Shaping a minibinder against a bacterial oxidase-family protein

An arginine sits on a loop of the target, its long, positively charged side chain able to offer both a salt bridge and a surface to lean on. The site around it includes strands, other loops and a stretch of helix. The target is a bacterial pyridoxamine 5'-phosphate oxidase N-terminal domain-containing protein, and the binder is an 84-residue miniprotein that meets it mainly through two helices.

Target sequence: MTKMSQEVKRAIAEIKPGLIATASRTGKPNVSAKGSLRVLDDEHLLFVDVRSPGTLNNLQENPQVAILCLDPATRSGCRVSGISEILEAGPLFDQLSQEYAARNMAVKHVVKVAVEDSYTFKV

Starting binder: SELSPEESRARVEAKIKNFLKIIVEYAAPFMTKDEIEEAAYEFVFHNPDFSELEKEIVRELFAKEVSKKSPYSEEELLKALRKN

Predicted structure:
């Protein structure tokens, strides 16, 4: 695991949605958009899953994840790669479930990402 | 201090423009209806100041723009976005 820089953490906080790339055990790709993507701490991100069967099916058999946050107006953002853990119970899951239930969204999973690499970019 | 209906629509359109562009340009061909619905609701959730009228504007704009690049029609997407 590596610490994200302040610039990476700022990009994740400010650029929505995050684009989440996952793959099956055999490498079949999926891309989804997660407005819930956020920084948990210096080495972890999280996002919630309500209705993303492609993403969750992949993560259940291949925990690798790649994340892109891109602001098209500035042509800048960040990339993150990491290893996911799927949470279906416990304090973090309960906290996020309550947060989303106030908005009439039933969280099915919380995905916690341990960051392996991260950097900012401008194109 | 209170926004007119036209002002509310313009405010919503301005706020979702970049988010919607990213979805349409980079993700929509690969997303299911449920994933599209989730993305729309997560965007609204991150901006809790949207009124019920403004939330409906979001649903309509999402369905219209995403249908241009997804395998789902505007009507199918709008129906999915309205099931709460």
């Amino acid at each position: 695991m590596t610490k994200m820089s302040q610039e990476v953490k700022r990009a994740i906080a400010e650029i929505k949605p995050g684009l989440i790339a996952t793959a099956s055990r055999t490498g079949k790709p999926n891309v989804s958009a997660k407005g819930s993507l956020r920084v948990l701490d210096d080495e972890h991100l999280l996002f919630v899953d309500v209705r993303s069967p492609g993403t969750l099916n992949n993560l259940q058999e291949n925990p690798q994840v790649a994340i892109l946050c891109l602001d098209p107006a500035t042509r800048s953002g960040c990339r993150v790669s990491g290893i996911s853990e799927i949470l279906e119970a416990g304090p973090l899951f309960d906290q996020l479930s309550q947060e989303y239930a106030a908005r009439n969204m039933a969280v099915k999973h919380v995905v916690k990402v341990a960051v392996e690499d991260s950097y900012t970019f401008k194109v | 201090s209170e926004l007119s209906p036209e002002e509310s629509r313009a405010r919503v359109e301005a706020k979702i423009k970049n988010f919607l562009k990213i979805i349409v340009e980079y993700a929509a061909p690969f997303m299911t209806k449920d994933e599209i619905e989730e993305a729309a609701y997560e965007f609204v959730f991150h901006n809790p100041d949207f009124s019920e009228l403004e939330k409906e504007i979001v649903r309509e704009l999402f369905a219209k723009e995403v249908s241009k690049k997804s395998p789902y029609s505007e009507e199918e997407l709008l129906k999915a976005l309205r099931k709460n």

Every structure and every effect on binding described here is computed, not measured. Each candidate is compared with the baseline, the best design up to that point.

What does E35D do in the binder's second helix, where the glutamate touches target S52 and shares a backbone hydrogen bond with R51? Predicted binding is stronger, and the edit joins the baseline. The aspartate hydrogen-bonds to target S52, suggesting that the shorter acid suits this loop.

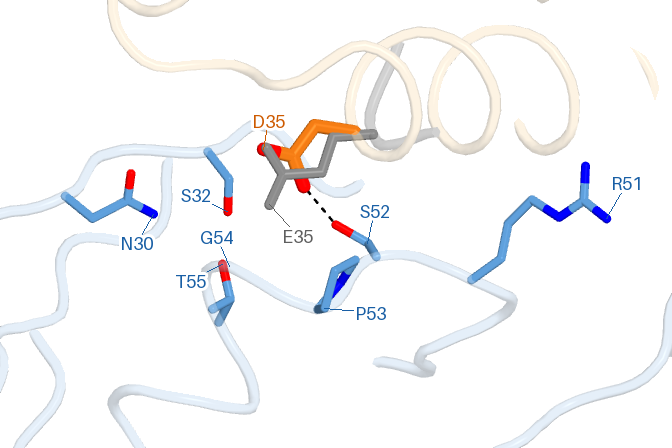
E35D near target S32, R51 and S52, with the old side chain gray, the new one orange and target residues blue. The close-ups each come from a single predicted structure, whose polar contacts are dashed; the discussion ignores those that don't recur across predictions.

How about E42H, replacing a glutamate that lies against target G35 and S36? Predicted affinity falls, so E42 stays. The histidine keeps those neighbors and also reaches target Y100 and M105, while binder F19 loses touch with target G35. The contacts give no clear reason for the drop.

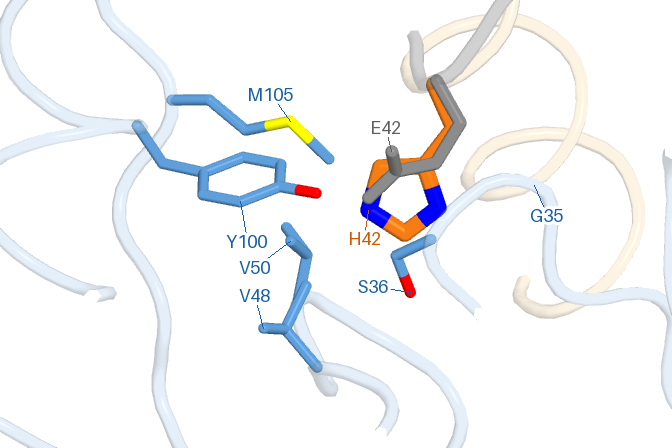
E42H with target G35, S36, Y100 and M105.

What follows from F19N, which removes a first-helix ring resting on target K16, P17 and G35? Predicted binding is about the same, and the baseline stands. The asparagine retains only P17, but binder N18 and A27 pick up contacts that may offset losses along the helix.

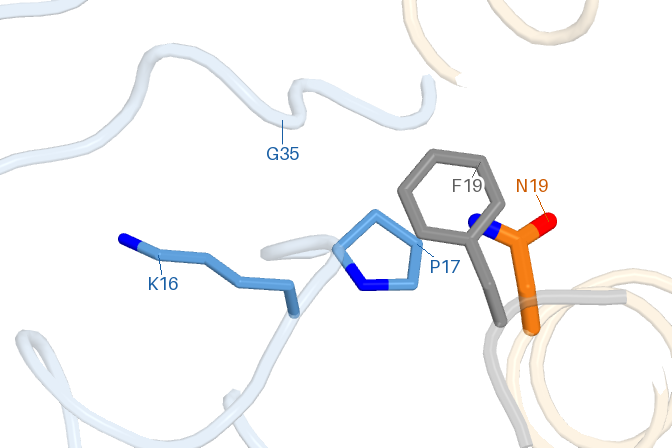
F19N beside target K16, P17 and G35.

What happens with E38H, given that the glutamate forms a salt bridge with target K34 and a hydrogen bond to the V50 backbone? The result is a predicted loss, and E38 remains. Histidine hydrogen-bonds to both partners but gives up the salt bridge. A negative charge seems useful here, even with target D49 close by.

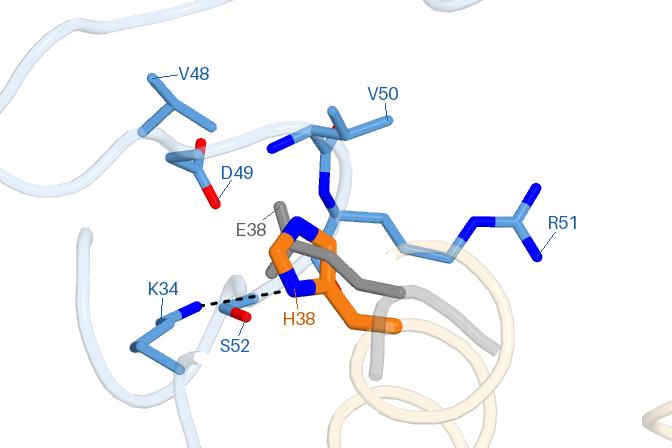
E38H among target K34, D49, V50 and R51.

Does K17R matter, at a first-helix lysine with no lasting target contact? Predicted affinity holds level, and the edit is left out. The arginine carries the same charge and likewise finds no steady partner.

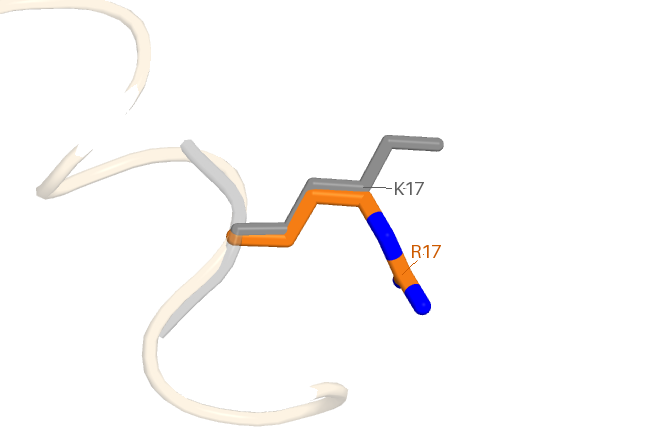
K17R, with no target residue near enough to draw.

What if M31V, at a loop methionine touching target A33, is paired with E38W, at the glutamate bridging to target K34? Predicted binding is far weaker, and neither edit is kept. The binder cannot be placed reliably, so there are no new contacts to read. Trading a charge for a bulky ring is a plausible cause, but the valine may contribute.

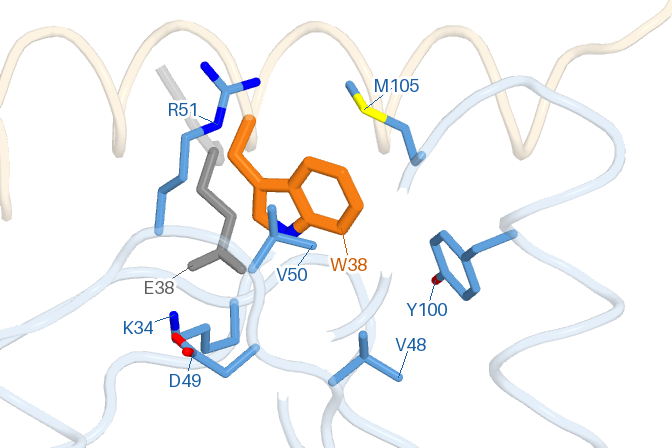
E38W with target K34, D49, V50 and R51.

How do I23L and F30I fare in the first helix, where I23 meets target P17 and A33, and F30 meets target V31? Together they are expected to reduce affinity and are set aside. L23 keeps A33 but loses P17, while I30 still reaches V31. Both swaps stay hydrophobic, so shape probably matters at one position or both.

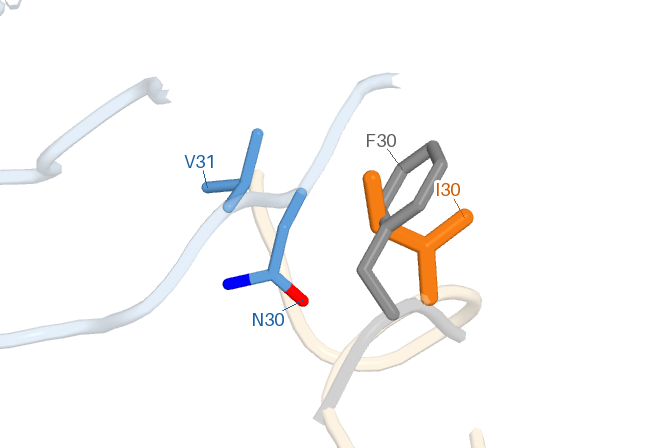
F30I next to target N30 and V31.

What about Y41L, at a second-helix tyrosine leaning on target M105? Predicted affinity rises, and L41 enters the baseline. Leucine keeps that contact, and binder N84 gains a hydrogen bond to target R51. A compact nonpolar side chain may fit the methionine more comfortably.

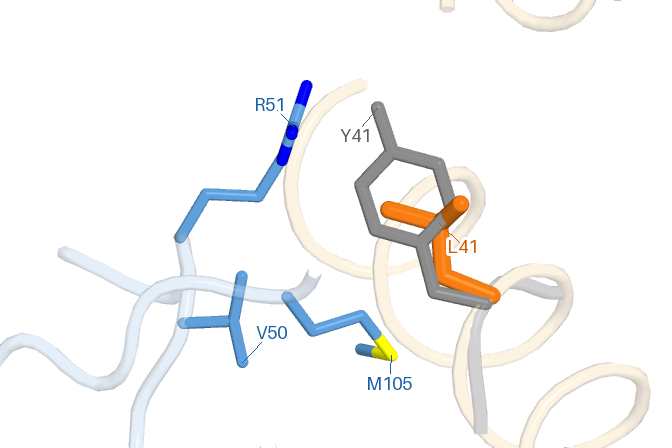
Y41L near target V50, R51 and M105.

How does the binder respond to F19S, putting serine where the ring covers target K16, P17 and G35? There is little predicted change, so F19 stays. Serine only grazes K16 and P17. As with asparagine, binder N18 and A27 gain contacts while others lapse, suggesting that this helix can settle in more than one way.

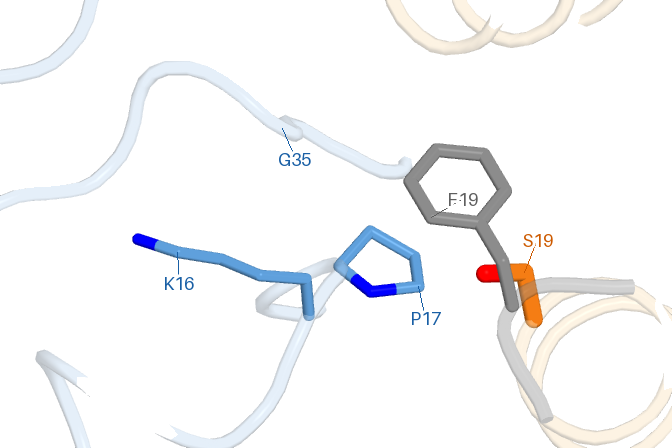
F19S beside target K16, P17 and G35.

What comes of I22Y with M31V, where the isoleucine nestles among target P17, L19 and P72 and the methionine touches A33? A large predicted loss leaves the baseline unchanged. The tyrosine hydrogen-bonds to the backbone of target L68 and L70 but leaves P72, and the valine shifts to target V31 and S32. Binder F19 and Y26 also lose contacts. Disturbed packing may outweigh the new bonds, though neither edit is tested alone.

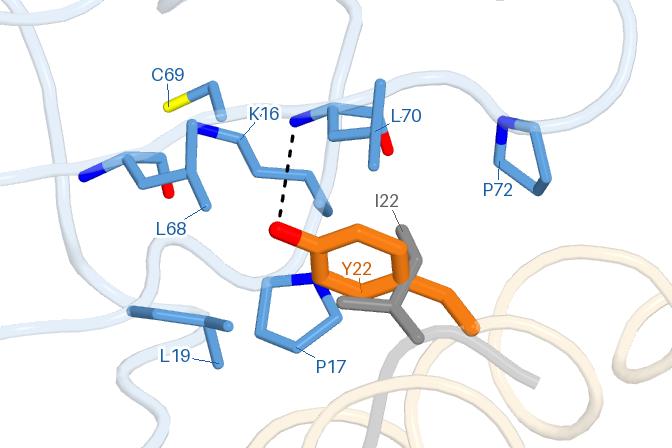
I22Y among target P17, L19, L68, L70 and P72.

What does E42F bring, now that the glutamate touches target S36 and hydrogen-bonds to Y100? Predicted affinity is essentially unchanged, and E42 is retained. The ring spreads across target G35, S36, V48, V50, Y100 and M105, perhaps gaining just enough packing to repay the lost hydrogen bond.

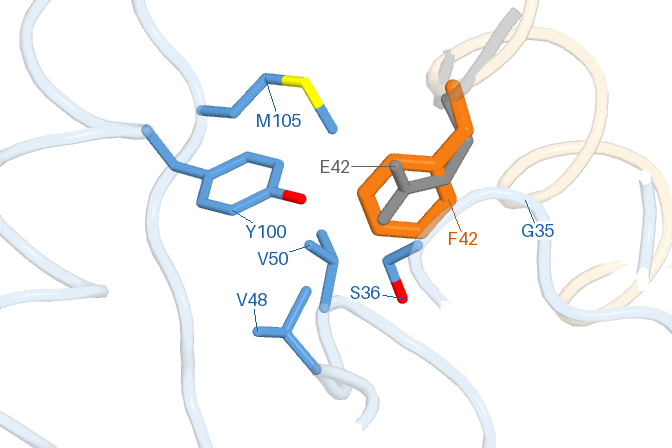
E42F with target G35, S36, V48, V50, Y100 and M105.

How do F45W and H46L perform, when the phenylalanine lies along target E99, Y100, R103 and M105 and the histidine hydrogen-bonds to the G35 backbone? The pair is expected to enhance affinity and is carried forward. Tryptophan adds a hydrogen bond to the target's Y100 backbone, while leucine only brushes K16 and G35. Binder E42 switches its hydrogen bonding from target Y100 to G35 and S36. Either edit, or this rearrangement, could be responsible.

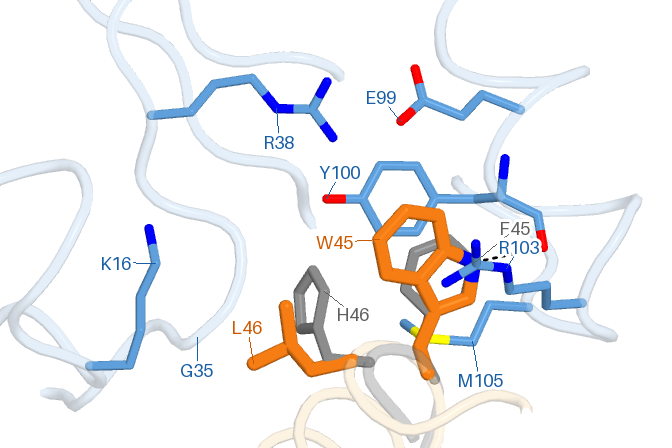
F45W and H46L near target K16, G35, Y100 and R103.

What of A27M, D35L and L46F together, where A27 skims target L19, V31 and A33, D35 bonds to target S52, and L46 brushes target K16 and G35? Predicted affinity falls sharply, and all three are dropped. Each larger side chain finds contacts, with M27 and L35 both reaching target S32 and F46 meeting G35 and S36. But the S52 hydrogen bond disappears and binder I22, I23 and F30 lose contacts, as though added bulk displaces the first helix.

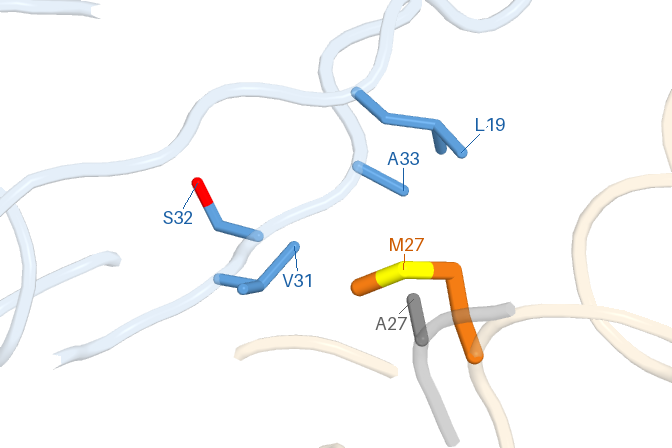
A27M beside target L19, V31, S32 and A33.

What happens with E37A, E42H and W45A, replacing a salt bridge to target R51, a glutamate bonded to G35 and S36, and a ring against Y100 and R103? Predicted binding is stronger, and this candidate becomes the baseline. H42 hydrogen-bonds to target G35 and S36 and fits against K34, V48 and M105. A45 still touches target Y100 and R103. A37 hardly reaches target R51, whose salt bridge passes to binder D34. Since E42H alone gives a predicted loss in an earlier baseline, its value may depend on its neighbors, and no single edit can take the credit.

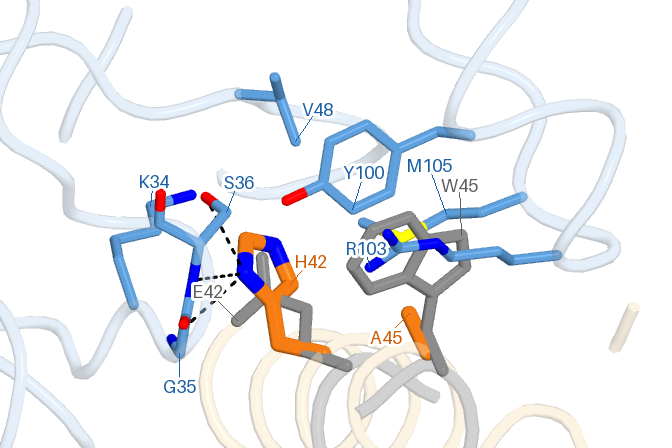
E42H and W45A with target G35, S36, Y100 and R103.

Does A80Y make a difference in the fourth helix, where the alanine only just reaches target R51? Predicted binding stays level, and A80 is kept. The tyrosine makes no lasting contact, which probably explains why.

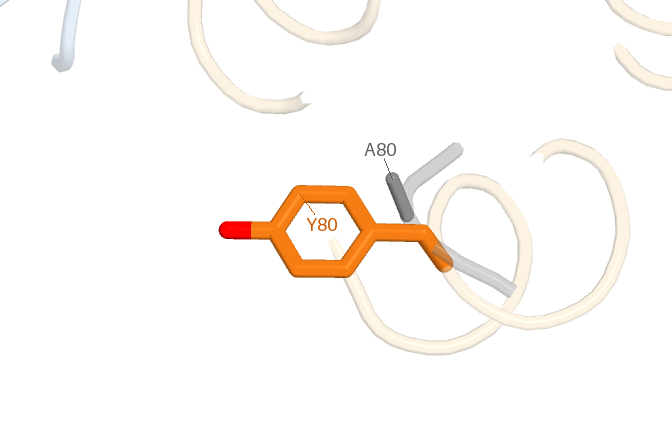
A80Y, with no target residue close enough to show.

How do E38N, A39V and H42Y play out, at the glutamate paired with target K34, an alanine grazing A33 and the histidine bonded to G35 and S36? The predicted loss is large, and the baseline holds. No dependable bound arrangement emerges. Losing the charge at binder position 38 would fit the earlier results, though crowding from the other edits could also matter.

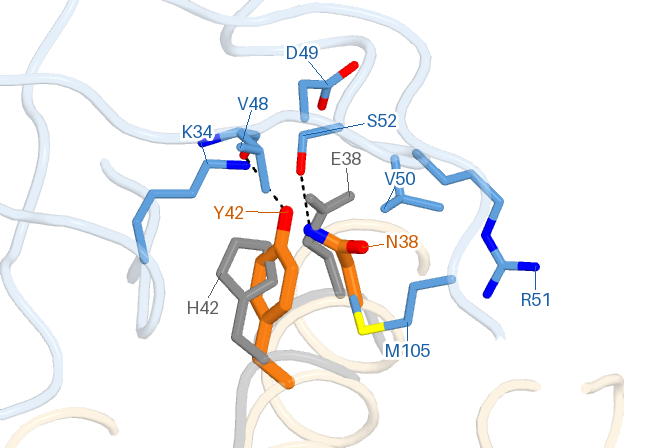
E38N and H42Y near target K34, V48, V50 and M105.

What does L46S do to a position now resting against target K16? Predicted binding is weaker, so leucine stays. Serine leaves K16 and only grazes target R103, while binder A45 loses its backbone hydrogen bond to that arginine. Leucine may help seat this end of the helix.

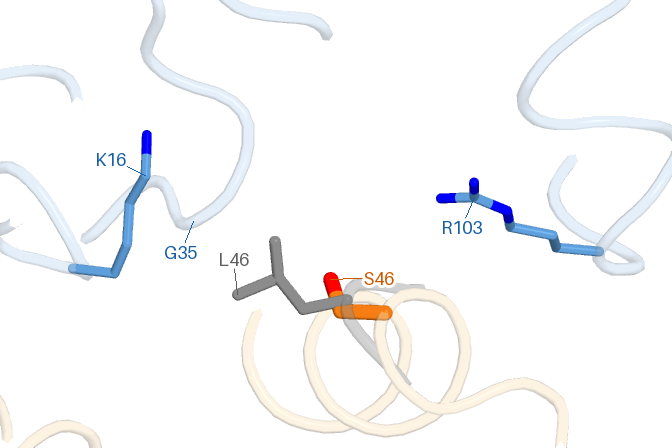
L46S with target K16, G35 and R103.

The best design overall carries E35D, E37A, Y41L, E42H, F45A and H46L relative to the start, and its predicted binding is far stronger, with a confidently modelled interface.

Its sequence: SELSPEESRARVEAKIKNFLKIIVEYAAPFMTKDDIAEAALHFVALNPDFSELEKEIVRELFAKEVSKKSPYSEEELLKALRKN

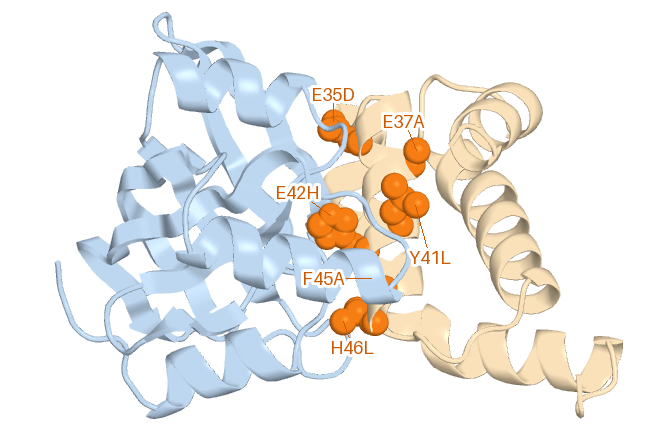
The whole final complex, with the target pale blue, the binder pale orange and side chains that differ from the start as orange spheres.

The predictions favor a second helix anchored by glutamate at binder position 38, pairing with target K34 and hydrogen-bonding to the loop from V50 to S52. Around it they favor a short acid at 35, leucine at 41 against target M105, and leucine over serine at 46. Histidine at 42 suits the target's G35 and S36 loop in the design with alanines at 37 and 45, where binder D34 supplies the salt bridge to target R51.

On the first helix, the predictions favor keeping hydrophobic I22, I23 and F30 against target P17, L19, V31 and A33, while binder positions 17 and 19 are more forgiving, as is the distant position 80. They argue against replacing E38, and against combinations that add bulk at 22 or 27, where new contacts come at the expense of existing ones.